# Fitting an antibody to the helical face of CbpA

The surface this antibody Fv covers on CbpA, a bacterial DnaJ-class chaperone, consists of neighbouring helices and a connecting loop, with hydrophobic side chains set among charged ones.

Target sequence: MELKDYYAIMGVKPTDDLKTIKTAYRRLARKYHPDVSKEPDAEARFKEVAEAWEVLSDEQRRADKC

Starting Fv: VH: QVQLVQSGAEVKKPGSSVKVSCKASGGIFDDYVISWVRQAPGQGLEWMGWIIVMLDITNYAQKFQGRVIITADESSNTAYMELNSLKSEDTAVYYCAKGRNRGFGRRGYPAGNYFDIWGQGTMVTVSS VL: DIVLTQTPLSLPVSLGDQASISCRSSQSLLDDIGYNLLHWYLQKPGQSPKLLIYKASYRASGVPDRFSGSGSGTDFTLKISRVEAEDLGVYFCSQTLTSRSITFGAGTKLELK

Here is the predicted structure of the unmutated complex.
């Protein structure tokens, strides 16, 4: 899965800062978390959002150190 | 080096509450899942619950549901466990322990969340 | 809840012995991608628990290679090829298959004869 797909999953732009991406993650993850969500596809959605966050947060933290 | 440092020992009366703190240093606190595990004298380990720090989402063991409150304060890198309506059987050492908020499996969330760093423990004695 | 049964509960040894500890689960601990979500901890006297083995067979950082874990599904084993004095204490298995029910075995005390 390419980075552009992860940005789309999160509903954010590649130019957004880590704080903006983090805020998007918290909103989506709380919506779909299997322990709190009533959405029928919650587990699949949560895993997708969690993976996107893991990839994008690593990219932003690495880029920020450069 | 990640470290978890807990608050000091407490002596409590039955019916009261206790709040134990767990301060993290090193690493990224938002990436942690903080669990609380207790050990009564001479007994085994009993999981009480955990918090996903980033999401402020908690899960409690059924035994403690309604009596335990687990919270986290990102500004101080500190997690808390509050146990209410204390009884003598709550006398135990209370540990905080961390896992990572990553690598989720499909069967349970968070799957594979083993406890790689443990706090030093906090003795809570409940007696009249 | 998933019940973990450890055997033996007490294991007297001499230094240099091989030791073997069993953990049996009431349910399979395999996740959907093939990992066994069974972990081993050592609690030395007066100390907090320390992670030894995660996901049945992976040694945690800094754990000597005399410790090995094996098993799958419901039956798991921790082995110590040559027991040293620093290995004495209580060994716990633990499972993390679901987010709402994390459980531990009762512990196995490794002690000198």

Numbering runs sequentially along each chain, without antibody-specific conventions. Every structure and outcome here is computed, and none is measured.

On the target, Lys22, Arg26 and Arg30 form a basic edge beside Tyr25, Phe46, Ala50 and Trp53. Its His33 and Asp35 lie in the loop, while Glu54 and Asp58 make an acidic patch near Arg61. Each candidate is compared with the baseline, the best design so far.

## 1. Asp31Glu and Arg106Trp

Consider heavy-chain Asp31Glu and Arg106Trp. Predicted affinity stays about the same, and the baseline stands. In CDR-H1, glutamate preserves the salt bridge to the target's Arg61. In CDR-H3, arginine only grazes target Lys47, whereas tryptophan lies against Glu43, Phe46 and Lys47. Heavy-chain Ile28 leaves Arg61, however, so gains and losses may cancel.

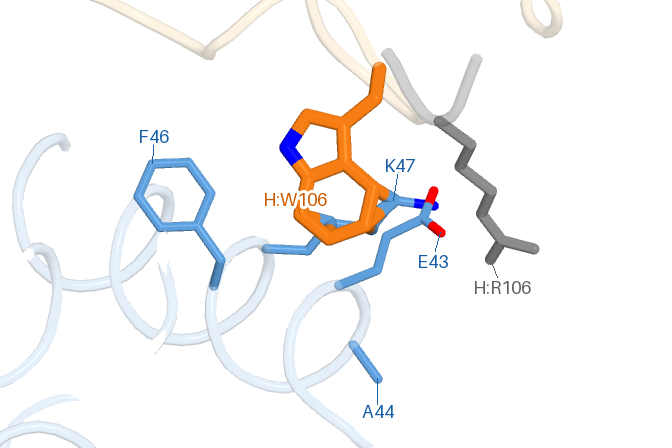
Heavy-chain Arg106Trp, with the old side chain gray, the new one orange, and target Glu43, Phe46 and Lys47 blue. Throughout, dashed lines are the polar contacts of just the one model drawn; the description keeps to bonds found in a majority of the models.

## 2. Ile57Arg and Gly105Tyr

In terms of binding, heavy-chain Ile57Arg with Gly105Tyr is predicted to beat the baseline. In CDR-H2, isoleucine rests on target Arg30 and His33; arginine keeps His33 and adds a salt bridge to Asp35. In CDR-H3, glycine hardly reaches target Lys47, while tyrosine covers Phe46 and Ala50. Heavy-chain Gly108 also gains a backbone hydrogen bond to target His33. Charge pairing and hydrophobic burial could both contribute, and both swaps carry forward.

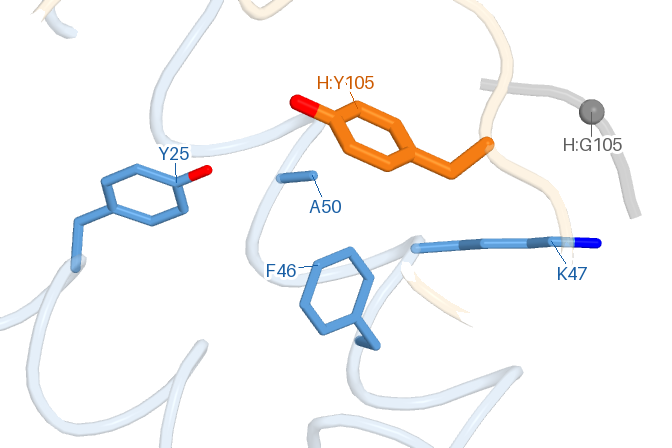
Heavy-chain Gly105Tyr beside target Tyr25, Phe46, Lys47 and Ala50.

## 3. Gly103His and Tyr109His

Let's talk about heavy-chain Gly103His and Tyr109His, both in CDR-H3. They badly hurt predicted binding. In the baseline, Gly103 hydrogen-bonds through its backbone to target Glu54, and Tyr109 lies against the target's His33 and Asp35, hydrogen-bonding to the latter. The candidate has no reliable pose; histidine may be too bulky at 103 or too short at 109.

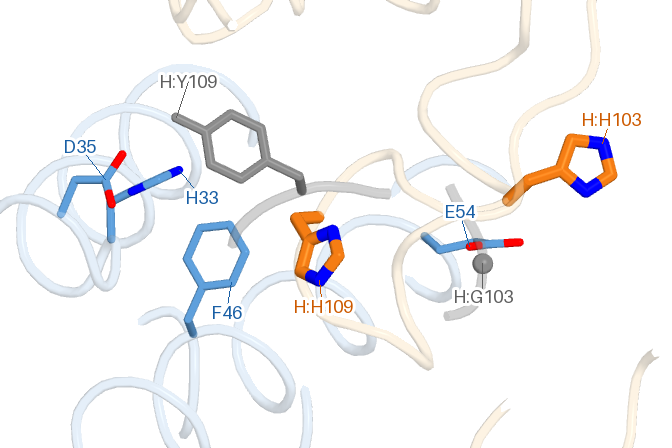
Heavy-chain Gly103His and Tyr109His near target His33, Asp35 and Glu54.

## 4. Leu55Phe and Gly108Tyr

For the complex, heavy-chain Leu55Phe with Gly108Tyr is predicted to be strongly affinity-reducing. Leu55, in CDR-H2, nestles against target Ala29 and Phe46, while Gly108 holds His33 through its backbone. No convincing placement emerges, perhaps because two added rings crowd the same region.

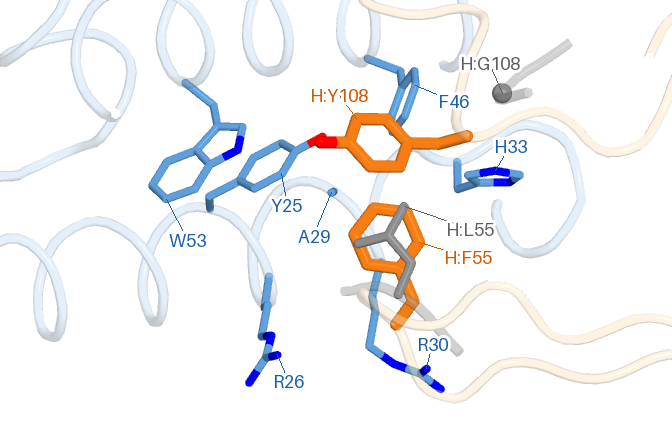
Heavy-chain Leu55Phe and Gly108Tyr near target Ala29, His33 and Phe46.

## 5. Asp30Glu and Tyr105Gly

Consider heavy-chain Asp30Glu and Tyr105Gly. Predicted affinity falls sharply, and the docking becomes uncertain. Asp30, in CDR-H1, bridges to target Lys22 and Arg26, and glutamate retains that charge. Stripping the ring from the target's Phe46 and Ala50 looks the likelier cause.

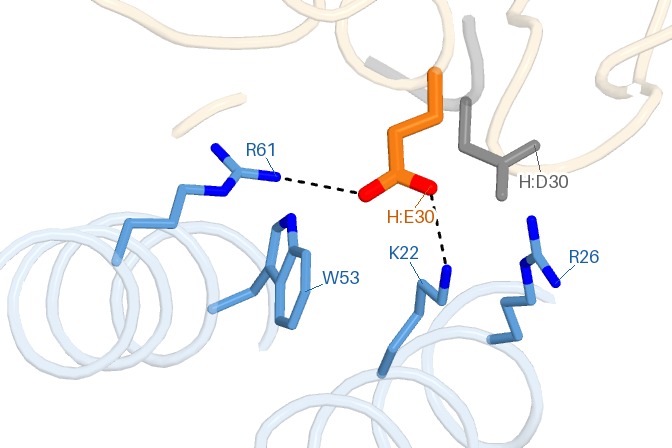
Heavy-chain Asp30Glu near target Lys22 and Arg26.

## 6. Arg102Lys and Tyr109His

Heavy-chain Arg102Lys with Tyr109His makes the binder far inferior to the baseline in predicted binding. In CDR-H3, Arg102 forms salt bridges with target Glu54 and Asp58; lysine still touches Glu54 but bridges only to Asp58. His109 merely brushes the target's His33 and Asp35, losing tyrosine's hydrogen bond. Both replacements seem to lack the reach of the originals.

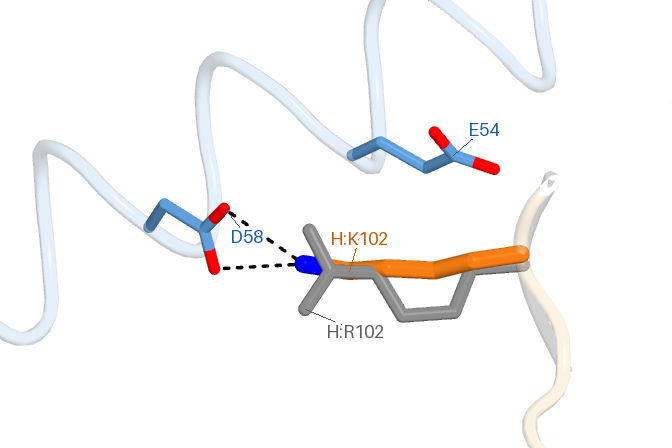
Heavy-chain Arg102Lys beside target Glu54 and Asp58.

## 7. Asp30Ser and Val33Ala

Let's talk about heavy-chain Asp30Ser and Val33Ala, in CDR-H1. They help predicted binding and join the baseline. Serine trades aspartate's bridges to target Lys22 and Arg26 for a hydrogen bond to Lys22, which also gains a salt bridge from heavy-chain framework Glu74. A neutral neighbour may suit that glutamate better. Neither valine nor alanine at 33 touches the target steadily, so contacts cannot explain that swap's share.

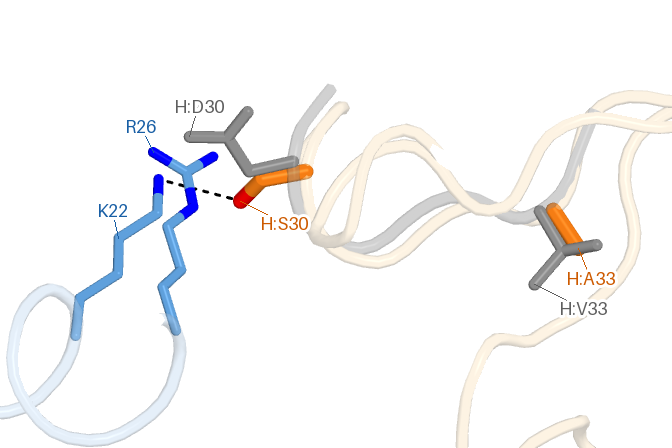
Heavy-chain Asp30Ser and Val33Ala, shown with target Lys22 and Arg26.

## 8. Val53Glu and Arg57Ser

Heavy-chain Val53Glu with Arg57Ser, both in CDR-H2, is a strongly affinity-reducing change in the model, with no dependable pose. Val53 only skims target Arg26, so an acid there has no assured partner. Serine, short and neutral, cannot reproduce arginine's bridge to target Asp35.

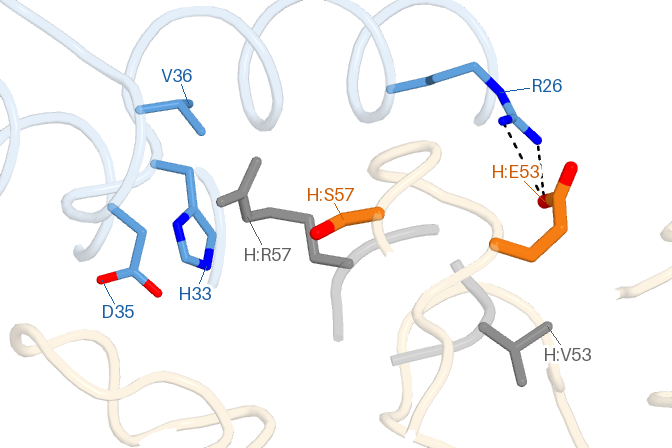
Heavy-chain Val53Glu and Arg57Ser near target Arg26, His33 and Asp35.

## 9. Arg102Pro and Phe104Tyr

Consider heavy-chain Arg102Pro and Phe104Tyr. Computed affinity drops steeply. Proline gives up arginine's contacts with target Glu54 and Asp58, and heavy-chain Gly103 loses its bond to Glu54, suggesting a reshaped CDR-H3. Position 104 stays peripheral, grazing target Glu54 instead of Lys47.

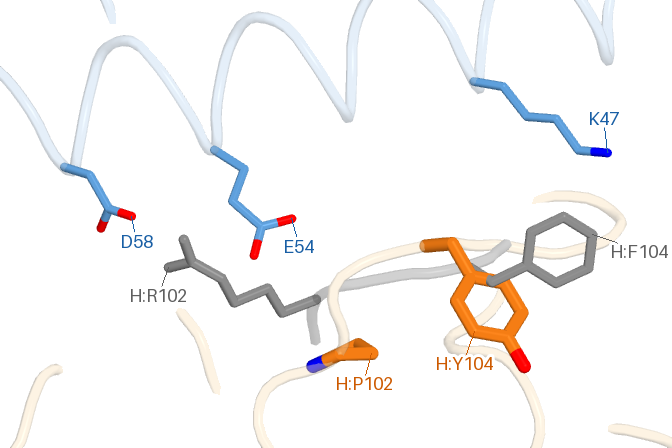
Heavy-chain Arg102Pro and Phe104Tyr with target Lys47, Glu54 and Asp58.

## 10. Met54Ala and Gly103Lys

In terms of binding, heavy-chain Met54Ala with Gly103Lys is expected to fall far below the baseline. Met54, in CDR-H2, fits among target Lys22, Tyr25, Arg26 and Trp53, with a backbone hydrogen bond to Arg26. The candidate finds no trustworthy pose. Alanine would underfill that niche, and lysine may not fit where glycine approaches target Glu54.

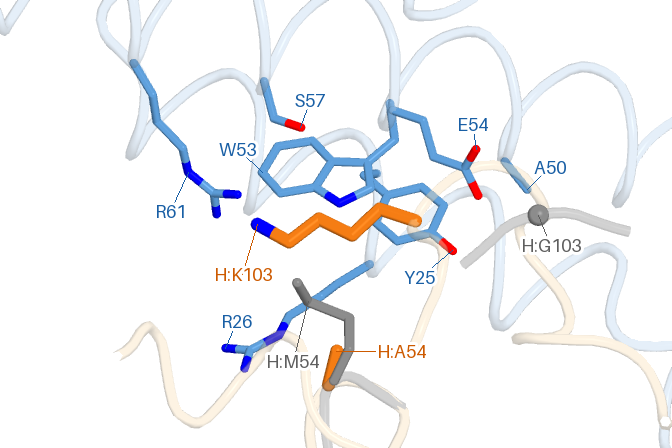
Heavy-chain Met54Ala and Gly103Lys, laid onto the baseline pose near target Tyr25, Trp53 and Glu54.

## 11. Tyr105Trp and Gly108Phe

Let's talk about heavy-chain Tyr105Trp and Gly108Phe. They greatly weaken predicted binding. Tryptophan keeps target Phe46 and reaches Lys47, but loses Ala50 and the hydrogen bond tyrosine now makes to Glu54. Phe108 retains the backbone bond to target His33 and adds Tyr25 and Trp53. Meanwhile heavy-chain Asp31 lets go of target Arg61, and heavy-chain Leu55 of Phe46. The extra bulk apparently displaces existing contacts.

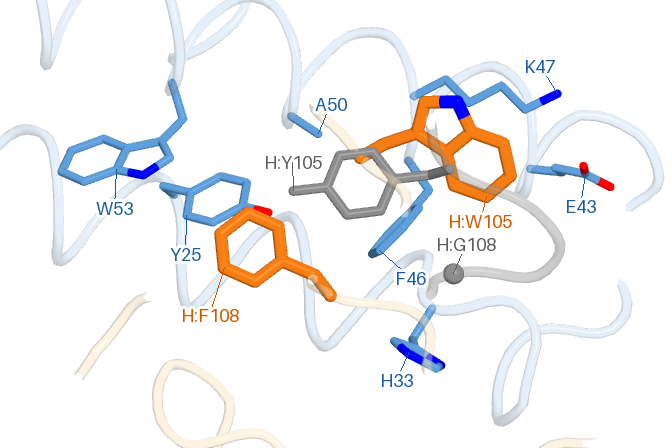
Heavy-chain Tyr105Trp and Gly108Phe among target Tyr25, Phe46, Lys47 and Trp53.

## 12. Tyr105Gly and Gly108Leu

For the complex, heavy-chain Tyr105Gly with Gly108Leu is predicted to cut affinity severely, leaving the pose unresolved. Glycine removes the ring from target Phe46 and Ala50 and the hydroxyl from Glu54. Leucine evidently does not compensate, and may crowd the backbone's approach to target His33.

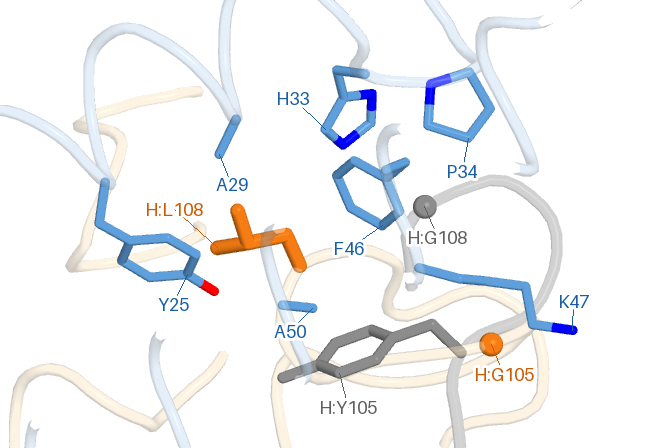
Heavy-chain Tyr105Gly and Gly108Leu near target His33, Phe46 and Ala50.

## 13. Arg57Thr and Tyr105Gly

Consider heavy-chain Arg57Thr and Tyr105Gly. Modelled affinity is much lower, with no settled binding mode. Threonine cannot form a salt bridge with target Asp35, and glycine cannot cover Phe46 and Ala50. This removes both side chains gained in candidate 2, without separating their contributions.

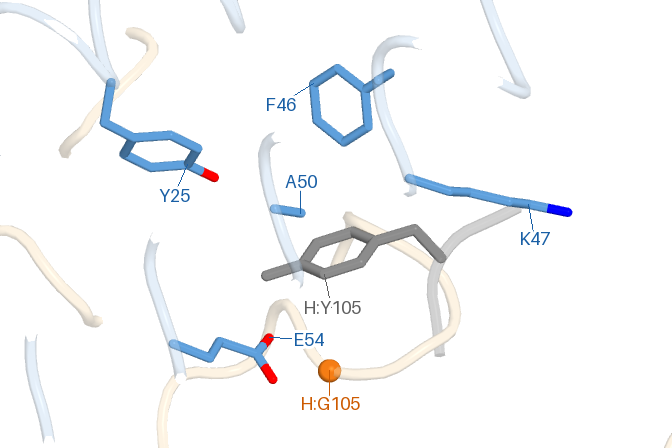
Heavy-chain Tyr105Gly, laid onto the baseline pose beside target Phe46, Ala50 and Glu54.

## 14. Arg102Trp and Tyr109Glu

Heavy-chain Arg102Trp with Tyr109Glu is predicted to bind far worse than the baseline, and its placement is doubtful. Tryptophan offers no charge to target Asp58, while glutamate would put an acid where tyrosine hydrogen-bonds to target Asp35. Both look electrostatically mismatched.

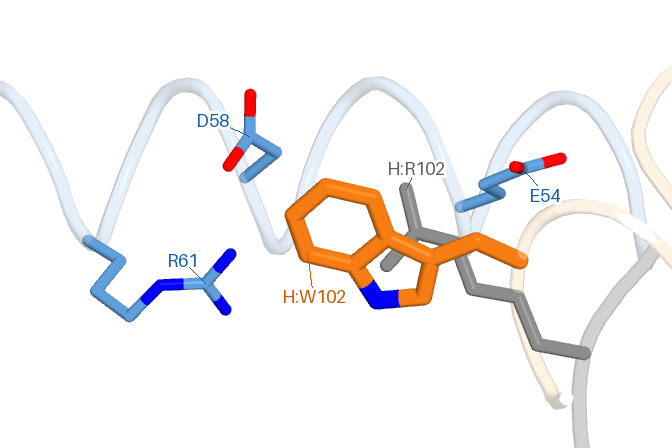
Heavy-chain Arg102Trp near target Glu54, Asp58 and Arg61.

## 15. Met54Ile and Arg102Gln

Let's talk about heavy-chain Met54Ile and Arg102Gln. They hurt computed binding considerably and yield no clear pose. Branched isoleucine may not follow methionine's flexible path between target Tyr25 and Trp53. Glutamine remains polar but cannot form the salt bridge to target Asp58.

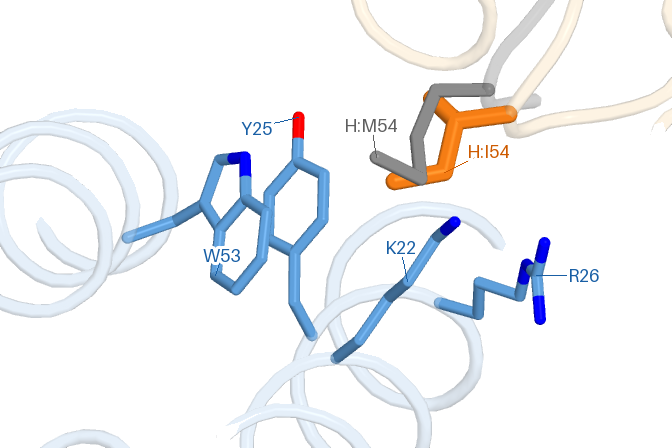
Heavy-chain Met54Ile among target Lys22, Tyr25, Arg26 and Trp53.

## 16. Gly108Phe and Tyr109Arg

Heavy-chain Gly108Phe with Tyr109Arg is strongly affinity-reducing by prediction, without a credible pose. Both positions meet target His33 in the baseline. Arginine might pair with target Asp35, but heavy-chain Arg57 and light-chain Arg100 already do, so excess charge or phenylalanine's bulk could be responsible.

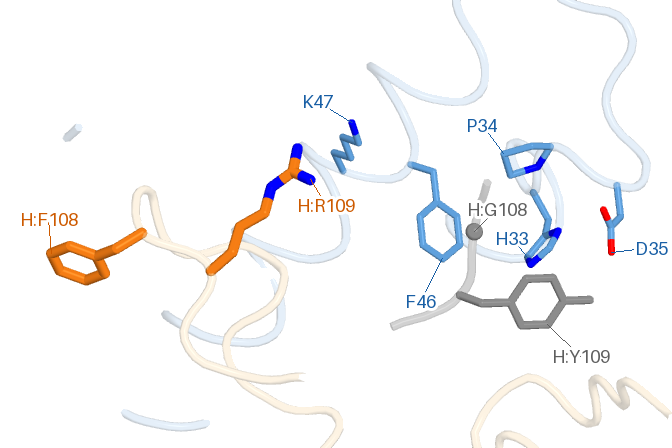
Heavy-chain Gly108Phe and Tyr109Arg, laid onto the baseline pose near target His33 and Asp35.

## 17. Met54Trp and Gly103Lys

Consider heavy-chain Met54Trp and Gly103Lys. Predicted affinity is greatly lowered, and no pose is secure. Tryptophan may overfill methionine's niche by target Tyr25 and Trp53. Since candidate 10 also carries Lys103, crowding at target Glu54 could equally explain both results.

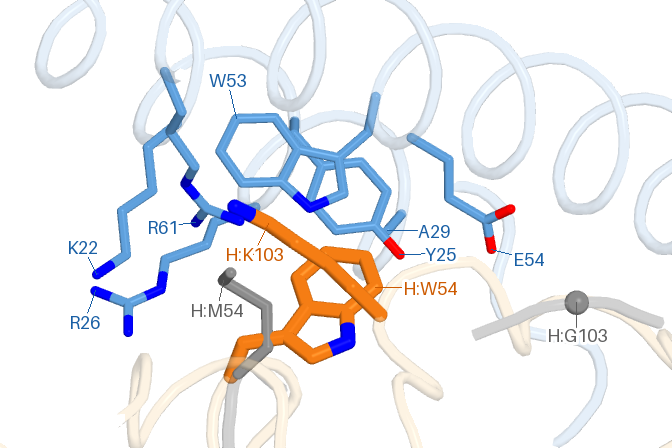
Heavy-chain Met54Trp and Gly103Lys, laid onto the baseline pose near target Tyr25, Trp53 and Glu54.

## What this surface wants

Candidate 7 is the best design, carrying heavy-chain Asp30Ser, Val33Ala, Ile57Arg and Gly105Tyr. It is predicted to bind far better than the starting Fv, though its modelled interface is only moderately certain.

Final Fv: VH: QVQLVQSGAEVKKPGSSVKVSCKASGGIFSDYAISWVRQAPGQGLEWMGWIIVMLDRTNYAQKFQGRVIITADESSNTAYMELNSLKSEDTAVYYCAKGRNRGFYRRGYPAGNYFDIWGQGTMVTVSS VL: DIVLTQTPLSLPVSLGDQASISCRSSQSLLDDIGYNLLHWYLQKPGQSPKLLIYKASYRASGVPDRFSGSGSGTDFTLKISRVEAEDLGVYFCSQTLTSRSITFGAGTKLELK

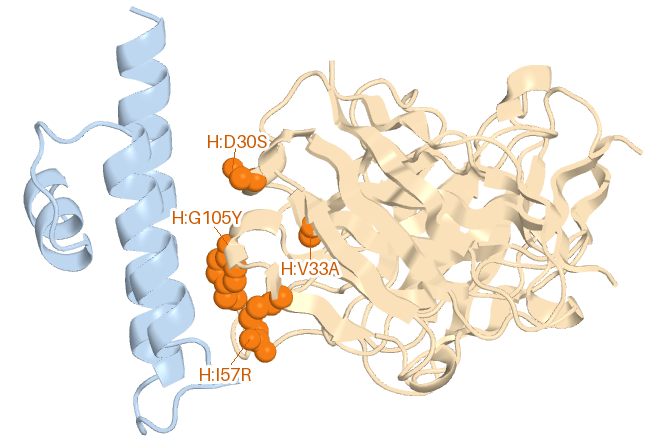
The final complex, with the target pale blue, the binder pale orange and changed side chains as orange spheres.

Because the swaps come in pairs, individual preferences remain inferences. Over the target's hydrophobic centre, the predictions favor flexible heavy-chain Met54 against Tyr25 and Trp53, Leu55 against Ala29 and Phe46, and Tyr105 across Phe46 and Ala50.

Around it they favor matched polar groups. Target Asp35 takes heavy-chain Arg57 and Tyr109, plus light-chain Arg100, and target Asp58 takes heavy-chain Arg102. Heavy-chain Ser30 and Glu74 meet target Lys22, while an acid at heavy-chain 31 meets target Arg61.

The predictions also favor keeping heavy-chain Gly103 and Gly108, whose backbones bond to target Glu54 and His33. They argue against adding bulk at those glycines, replacing either tyrosine, or giving up the arginines that face the target's acids.